A phenylalanine on a helix of the target, flanked by a tryptophan and a nearby arginine, lies at the heart of this binding site. The target is an ACP phosphodiesterase from an unclassified Bacteroidota bacterium, possibly just one domain of it, and the starting design is a 66-residue minibinder.

Target sequence: MNYLSHFIIDFKPGEHYFNGALILPDIAKRWIKTFHHPNPSPFFTPNQQLLLQGCLSHYARDKQFHASSFFERYQHIANETLRSMPFSENVQRKWFIAHVLTELMIDRAFVKKFPHLVDSFYESLNLIDDIQLSGFLNHYGMTDTNDFFTFFNHFRSVKYIYYYADNNKFLYSLGRIMMRVGLNDFNDEDGQLMLNAITQIESNNLSDGEALLTELKEVFK

Starting binder: MPENLDLTFDESHDFVRDATAEQAKAVYRRIRAKFGADSHQGKLFFEFVAILKGEAVANELRAELQ

In silico complex, binder last:
Amino acid sequence: MNYLSHFIIDFKPGEHYFNGALILPDIAKRWIKTFHHPNPSPFFTPNQQLLLQGCLSHYARDKQFHASSFFERYQHIANETLRSMPFSENVQRKWFIAHVLTELMIDRAFVKKFPHLVDSFYESLNLIDDIQLSGFLNHYGMTDTNDFFTFFNHFRSVKYIYYYADNNKFLYSLGRIMMRVGLNDFNDEDGQLMLNAITQIESNNLSDGEALLTELKEVFK
Amino acid sequence: MPENLDLTFDESHDFVRDATAEQAKAVYRRIRAKFGADSHQGKLFFEFVAILKGEAVANELRAELQ
């Protein structure tokens, strides 16, 4: 799952540290491979214990999500749509692109339907005390947190998850993920074909964000 | 060799990136044996082998299912 899906599924009103930690494994992934070990410090504050609980919830939800018939169905729809498009040979690994696209498009549907939940997402991140978070990250192996907080402060201030509602910015985000894992970015023609595929998937399958949220919640029952 | 074969997206990417082709093939065969080639875990790890180690390596693994 991507950022907003993690938040929406496990969000607990008033539990800012738990809520912010739901996406912390993804935000901190350049510095910390896992929050499963070492064991928590006996000196963790209650808020640092909530940070750990949020991280562990993130891992558990991703495991359930990727094993689900829900994910298989939407990834299949995306894969079939991409295969129907006359992409150039520069677009390889369509099953893999469909995996990434499916996760991003679910969050896109939630950004469009539940903009106030996006506000709540960023509010939760902004209420996390940087000193407590730094101590937590130190325990899991991030000795120097300066580069992380440069990134995290930018993430919290720019609020780029709202950009998922914009077609060109959404395509840009997809291309950045593809390049990070060793695939080519889209040329202009393939980019337009991808936008056409996104529009087709969305219009036929993801137009009702409330129904989509109900389906996603059924995965975790 | 990873202890847990139920790898995330990033764990699969990072392992295959840093491994030799032989190490990546060995781990893929274990993932395939535990979860199946058609599982999410199997498909995802296979894709990273193809992207990061090349199509010749992926074709070897694909041929093993024939």
């Amino acid at each position: 799952m991507n950022y907003l899906s993690h938040f929406i599924i496990d969000f607990k009103p008033g539990e800012h540290y738990f809520n912010g930690a739901l996406i912390l494994p993804d935000i901190a992934k350049r510095w910390i491979k896992t929050f499963h070990h070492p064991n928590p410090s006996p000196f963790f504050t209650p808020n640092q214990q909530l940070l750990l609980q949020g991280c562990l919830s993130h891992y558990a939800r991703d495991k359930q999500f990727h094993a689900s018939s829900f994910f298989e169905r939407y990834q299949h729809i995306a894969n079939e749509t991409l295969r129907s498009m006359p992409f150039s040979e520069n677009v390889q690994r369509k099953w893999f692109i469909a995996h990434v696209l499916t996760e991003l498009m679910i969050d896109r549907a939630f950004v469009k339907k539940f903009p106030h939940l996006v506000d709540s997402f960023y509010e939760s991140l902004n209420l996390i005390d940087d000193i407590q978070l730094s101590g937590f990250l130190n325990h899991y192996g991030m000795t120097d947190t300066n580069d992380f907080f440069t990134f995290f402060n930018h993430f919290r201030s720019v609020k780029y998850i709202y950009y998922y509602a914009d077609n060109n910015k959404f395509l840009y985000s997809l291309g950045r993920i593809m390049m990070r894992v060793g695939l080519n970015d889209f040329n202009d023609e393939d980019g337009q074909l991808m936008l056409n595929a996104i529009t087709q998937i969305e219009s036929n399958n993801l137009s009702d964000g409330e129904a989509l949220l109900t389906e996603l919640k059924e995965v975790f029952k | 060799m990873p202890e847990n074969l139920d790898l995330t997206f990033d764990e699969s990417h990072d392992f295959v990136r840093d491994a030799t082709a032989e190490q990546a093939k060995a781990v893929y065969r274990r993932i395939r044996a535990k979860f199946g080639a058609d599982s999410h875990q199997g498909k995802l790890f296979f894709e990273f082998v193809a992207i990061l180690k090349g199509e010749a390596v992926a074709n070897e693994l694909r041929a093993e299912l024939q």

Every structure here is computed, and every effect is a prediction about the interface rather than a measurement. Each round mutates the baseline, the best binder so far, and is compared with it.

In the first round, how does Ser12Met affect recognition of the target? The binder's Ser12, in helix 1, has no steady contact with it.

Predicted recognition improves greatly, and Met12 joins the baseline. Methionine makes no steady contact either, so the contacts do not explain the gain. It may stabilize the binder's own helix.

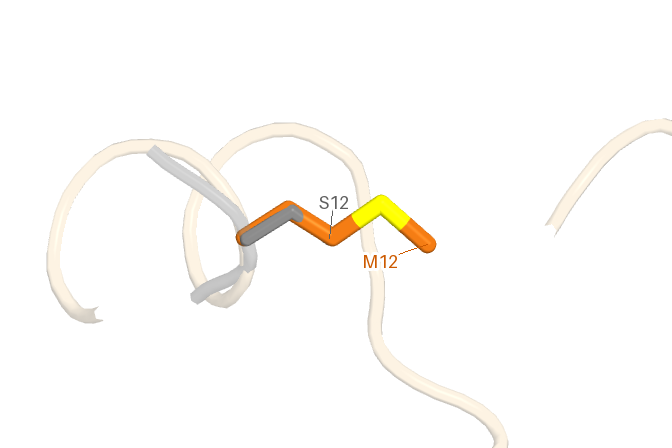
Ser12Met, with no target residue near enough to draw; close-ups show old side chains in gray, new ones in orange and target residues in blue. The close-ups each come from a single predicted structure, whose polar contacts are dashed; some don't hold up in repeat predictions, and the text doesn't count them.

Is Phe48Leu better, worse or a tie? Phe48, in the binder's helix 3, rests against the target's Phe96 and Val181.

Much worse, by prediction, and the variant has no reliable placement on the target. Leucine is still hydrophobic, but it probably lacks the size and flat face that suit this spot.

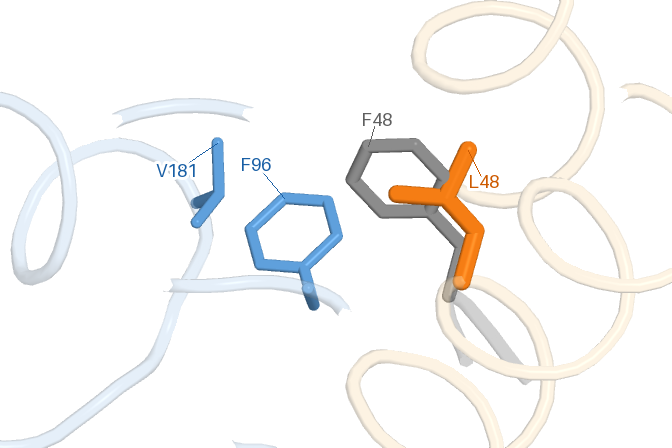
Phe48Leu beside target Phe96 and Val181.

Would you expect Leu44Glu to help the binder engage? Leu44, also in helix 3, touches the target's Trp95 and Phe96.

No, it should hinder engagement severely, and no convincing complex emerges. Burying a charge against aromatic rings is likely to be costly.

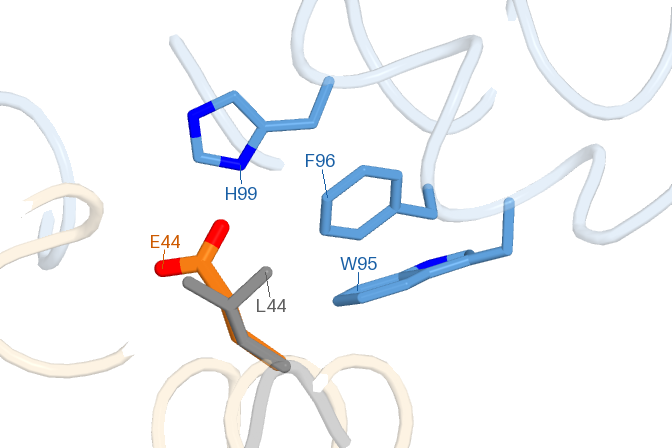
Leu44Glu with target Trp95, Phe96 and His99.

Do Asp6Leu and Glu47Tyr make a better or a worse binder? Asp6, in a loop, forms a salt bridge with target Lys63. Glu47, in helix 3, forms one with target Arg93 and lies against Trp95 and Phe96.

A far worse binder is predicted, with its position uncertain. Both mutations remove an acid that faces a positive charge, and either could be responsible.

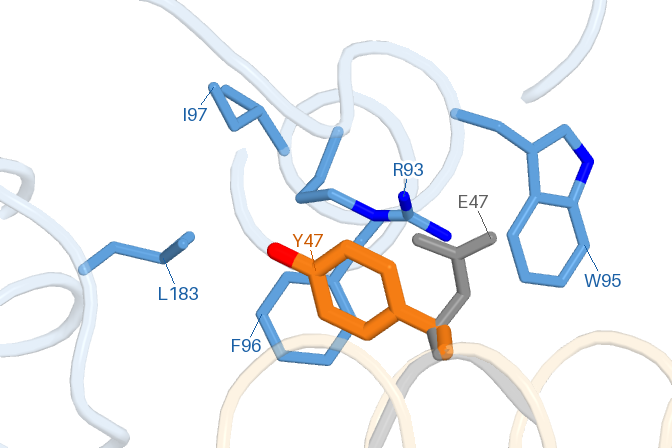
Glu47Tyr laid onto the earlier pose, with target Arg93, Trp95, Phe96, Ile97 and Leu183.

Does binding get better or worse with Asp14Trp and Leu44Asn? Asp14, in helix 1, has no regular partner, while Leu44 meets target Trp95 and Phe96.

Much worse, the prediction says, with no settled binding mode. Polar asparagine seems a poor match for those rings, though the added tryptophan could also be at fault.

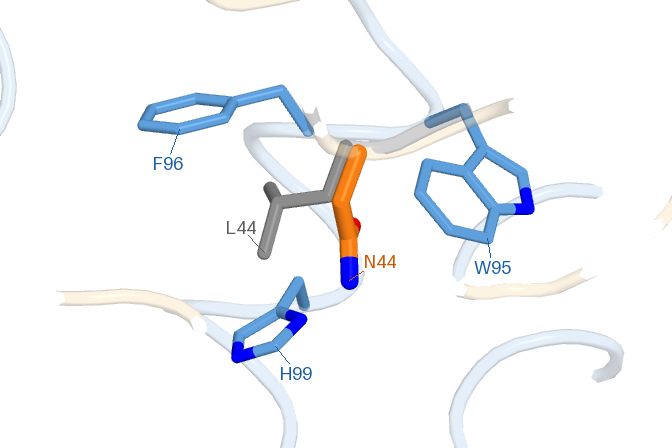
Leu44Asn near target Trp95, Phe96 and His99.

What does Ala50Tyr do for recognition? Ala50, in helix 3, only grazes the target's Arg93.

Computed recognition improves, and Tyr50 is carried forward. The tyrosine lies against Arg93, plausibly because an aromatic face suits arginine's flat, charged end. The gain comes even though binder Glu55 loses its salt bridge to Arg93 and Phe48 loses touch with target Val181.

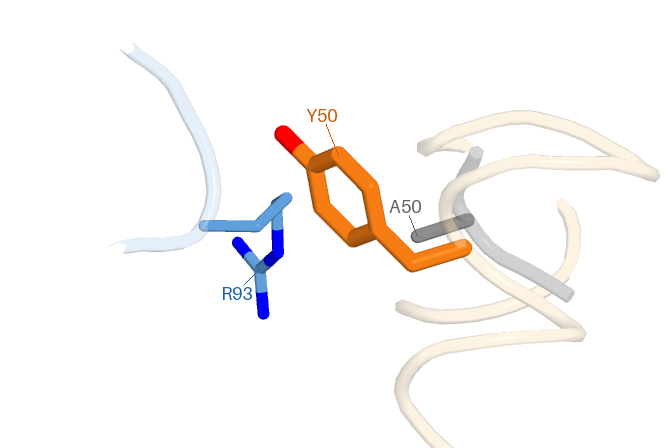
Ala50Tyr next to target Arg93.

How would you rate Phe9Tyr with Phe48Gln: better, worse or a tie? Phe9, in helix 1, nestles among target Phe96, His99, Val100 and Val181, and Phe48 touches Phe96.

Far worse in the model, which cannot place the binder with confidence. Both mutations bring polar groups into a largely hydrophobic patch, and their effects cannot be separated.

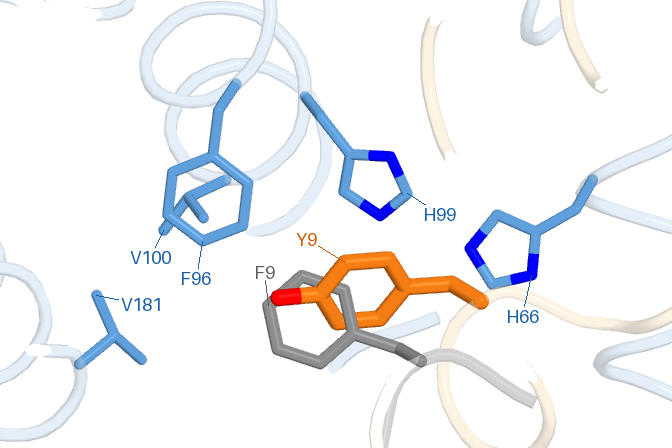
Phe9Tyr among target His66, Phe96, His99, Val100 and Val181.

Should Leu44Val help engagement? The baseline's leucine spans target Trp95 and Phe96.

No, it is expected to hinder it badly. Valine keeps Trp95 but loses Phe96. Elsewhere, Phe9 loses target Val100 and Phe48 regains Val181. Hydrophobicity alone seems insufficient here: valine is shorter, and its branching also suits a helix less well.

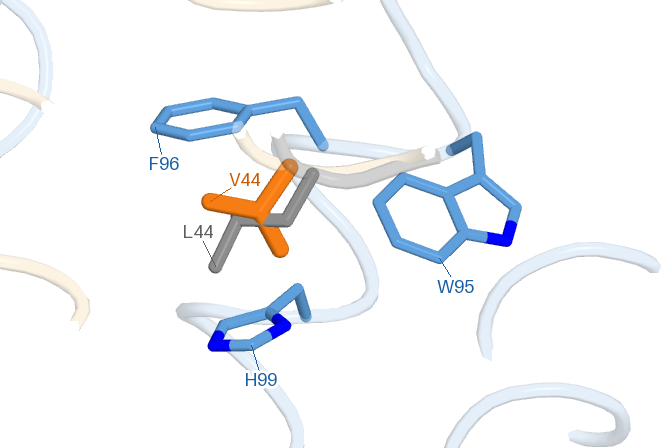
Leu44Val with target Trp95, Phe96 and His99.

Is the binder better or worse with Phe9Tyr and Glu47Ser? Phe9 occupies the patch around target Phe96 and Val181, while Glu47 pairs with Arg93 and touches Trp95 and Phe96.

It is predicted to be much worse, without a dependable bound position. Serine is too short and uncharged to do glutamate's job. Tyrosine's hydroxyl may also fit poorly, but this round cannot apportion the loss.

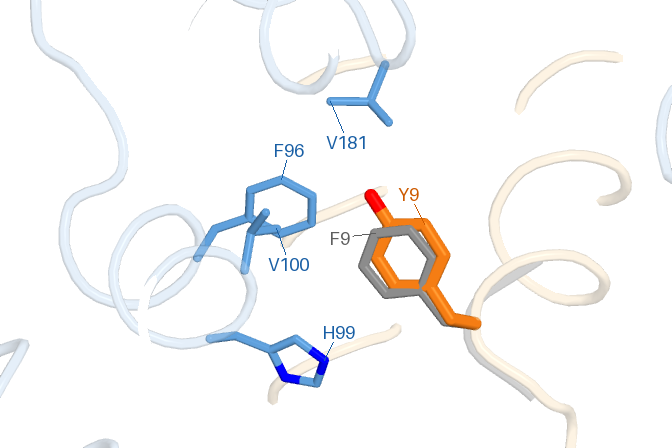
Phe9Tyr superimposed on the earlier pose, with target Phe96, His99, Val100 and Val181.

Which way does binding go with Asp10Ile and Lys43Val? Asp10, in helix 1, forms a salt bridge with target Lys29 but sits near the like-charged Asp26. Lys43, in helix 3, leans on target Trp95.

Predicted binding is far worse, and the docking is uncertain. Any relief from repulsion may be outweighed by losing the salt bridge, losing lysine's reach, or adding β-branched residues to helices.

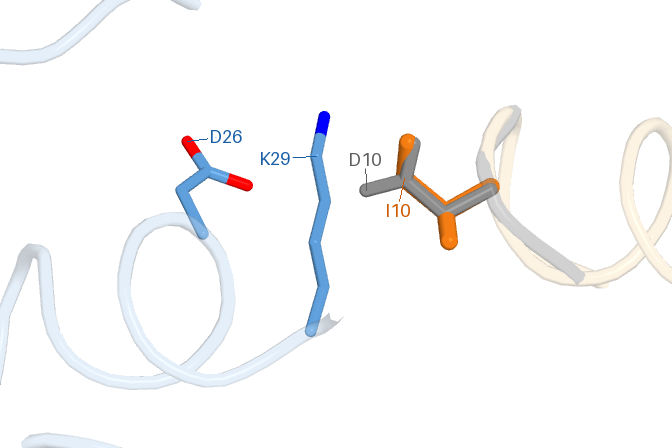
Asp10Ile laid onto the earlier pose, with target Asp26 and Lys29.

How do Tyr50Gly and Ile51Leu affect recognition? Tyr50 covers target Arg93, and its neighbor Ile51 contacts Arg93, Phe96, Gly182 and Leu183.

Modelled recognition suffers greatly, leaving no trustworthy complex. Glycine removes the ring and may loosen helix 3, while leucine reshapes a well-surrounded side chain. Either might account for it.

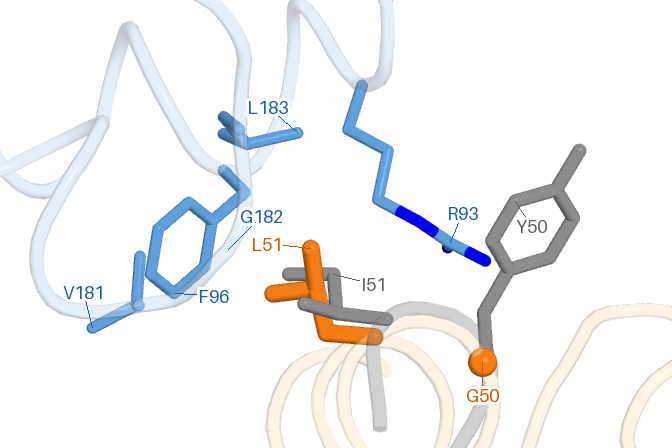
Tyr50Gly and Ile51Leu with target Arg93, Phe96, Val181, Gly182 and Leu183.

Better, worse or a tie for Phe48Arg? Phe48 sits against the target's Phe96.

Much worse, as computed, and no clear pose is found. Together with the leucine and glutamine variants, this suggests that the position needs a large, nonpolar ring.

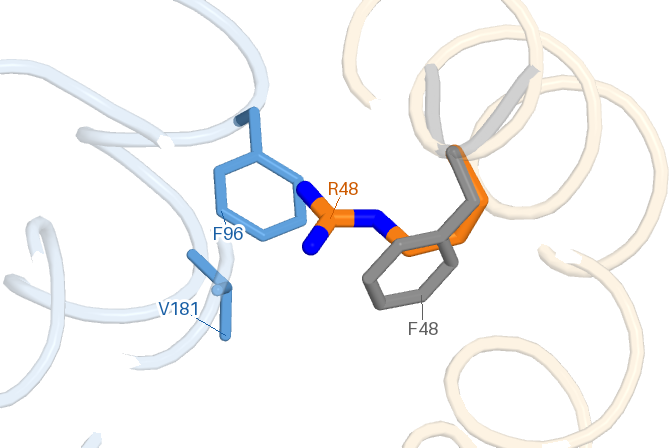
Phe48Arg superimposed on the earlier pose, with target Phe96 and Val181.

Would you expect Leu44Asn with Arg62Glu to help? Leu44 touches target Trp95 and Phe96, while Arg62, in helix 4, lies near the target's similarly charged Arg93.

No, the pair should strongly hinder engagement, and the binder's placement is unresolved. The charge reversal looks sensible, but any benefit may be masked by the loss of leucine, which every variant at 44 suggests is costly.

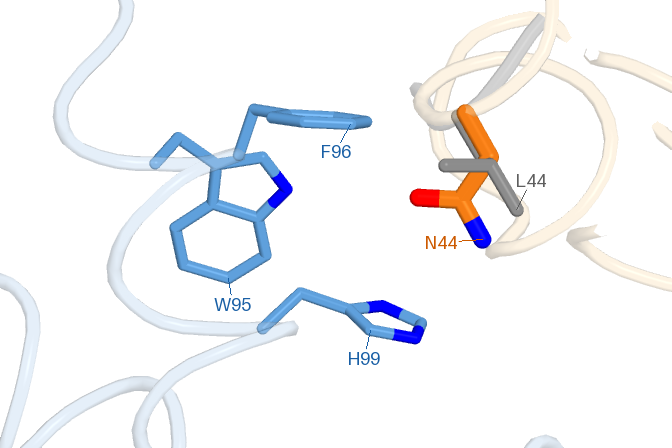
Leu44Asn facing target Trp95, Phe96 and His99.

Do His40Phe and Leu52Lys give a better or a worse binder? Both sit in helix 3, where His40 touches target Phe71 and Leu52 just brushes Val181.

A better binder is predicted, and both enter the baseline. Phe40 settles among target His66, Phe71, Trp95 and His99, a cluster of rings that should welcome another. Lys52 donates a hydrogen bond to the backbone of Val181. Either could drive the gain.

Other contacts shift too. Binder Thr8 meets target Tyr59, Glu47 lies closer along Arg93, and Phe48 regains Val181. Meanwhile Phe9 loses Val100, Ile51 loses Arg93, and Asp10's salt bridge to Lys29 opens.

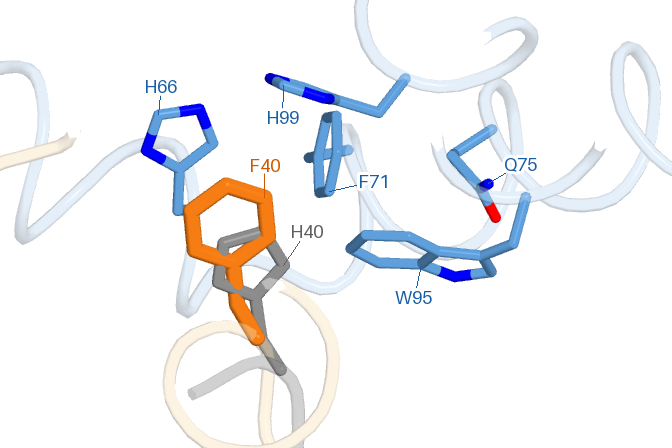
His40Phe among target His66, Phe71, Gln75, Trp95 and His99.

Does binding get better or worse with Ile51Leu alone? In this baseline, Ile51 touches the target's loop at Gly182 and Leu183.

It is predicted to get far worse, with no secure pose. The two residues are isomers, so shape probably matters more than size. This mutation could also have been enough to cause the earlier loss alongside Tyr50Gly.

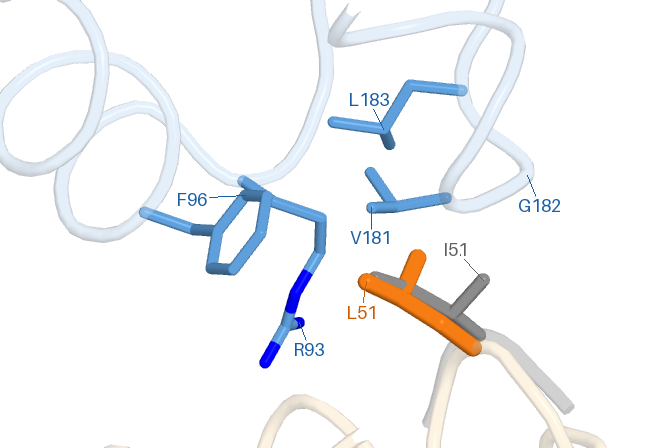
Ile51Leu with target Arg93, Phe96, Val181, Gly182 and Leu183.

What effect do Phe9Trp and Glu11Gln have on recognition? In helix 1, Phe9 contacts target Phe96, His99 and Val181, and Glu11 rests on Thr34.

Predicted recognition improves, and both are kept. Trp9 holds on to Phe96 and Val181 and hydrogen-bonds to His99, while Gln11 only skims target Lys33 and Thr34. Binder Ile51 regains Phe96, and Phe48 loses Val181. Tryptophan's ring NH may be better placed than tyrosine's hydroxyl would be, though neither mutation in this round is tested alone.

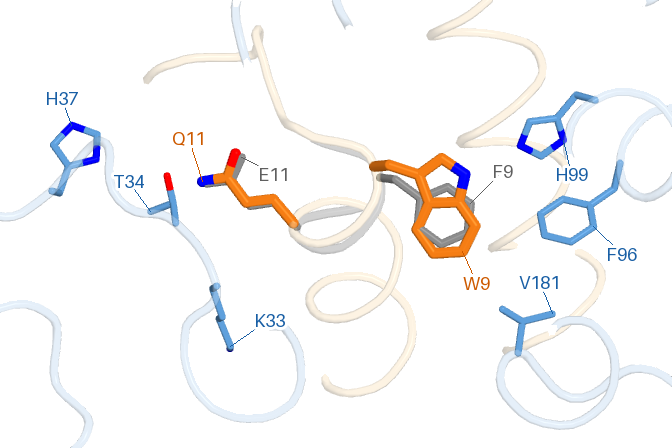
Phe9Trp and Glu11Gln with target Lys33, Thr34, His37, Phe96, His99 and Val181.

Is Glu47Arg better, worse or a tie? Glu47 forms a salt bridge with target Arg93 and lies along Trp95 and Phe96.

Far worse by prediction, with no credible docking. The mutation probably turns attraction to Arg93 into repulsion, which fits the losses in the variants carrying tyrosine or serine here.

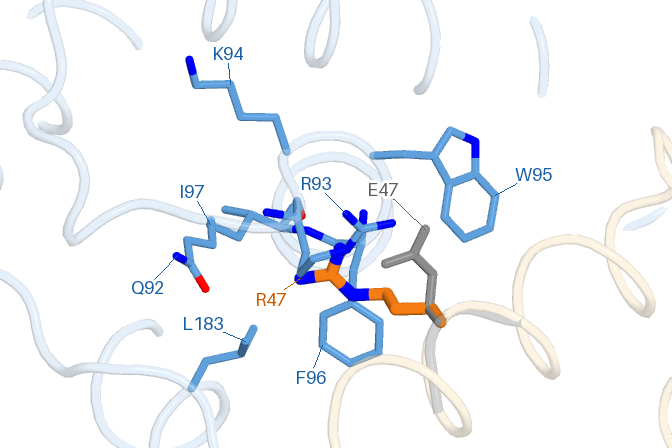
Glu47Arg laid onto the earlier pose, with target Gln92, Arg93, Lys94, Trp95, Phe96, Ile97 and Leu183.

The best design overall carries Phe9Trp, Glu11Gln, Ser12Met, His40Phe, Ala50Tyr and Leu52Lys. It is predicted to bind far better than the start, and its interface is modelled with confidence.

Final binder: MPENLDLTWDQMHDFVRDATAEQAKAVYRRIRAKFGADSFQGKLFFEFVYIKKGEAVANELRAELQ

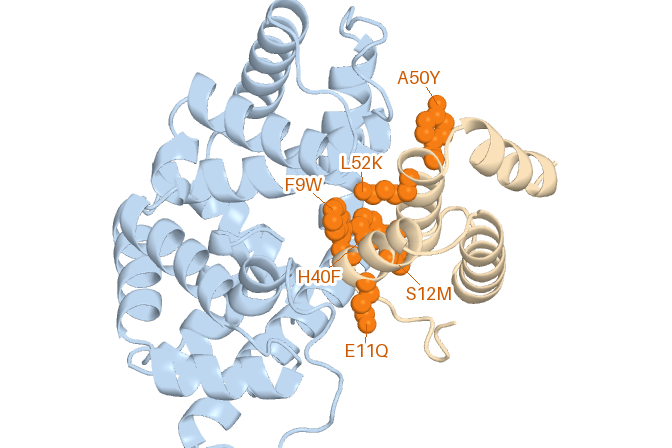
The final complex, with the target in pale blue, the binder in pale orange and the changed side chains as orange spheres.

So what does this target want from a binder? The predictions favor a closely fitted hydrophobic surface around its Trp95 and Phe96, built from leucine at binder position 44, phenylalanine at 48 and isoleucine at 51. At the target's Arg93, they favor an acid at 47 and tyrosine at 50. Methionine at 12 is strongly favored despite making no steady contact.

With less certainty, since these arrive in pairs, they favor tryptophan at 9 beside target His99, phenylalanine at 40 in the ring cluster, and lysine at 52 reaching the Val181 backbone. Asp6, Asp10 and Lys43 seem worth keeping, although none is tested alone. The predictions argue against polar or charged residues at 44 and 48, a positive charge at 47, and even conservative hydrophobic swaps at 44, 48 and 51.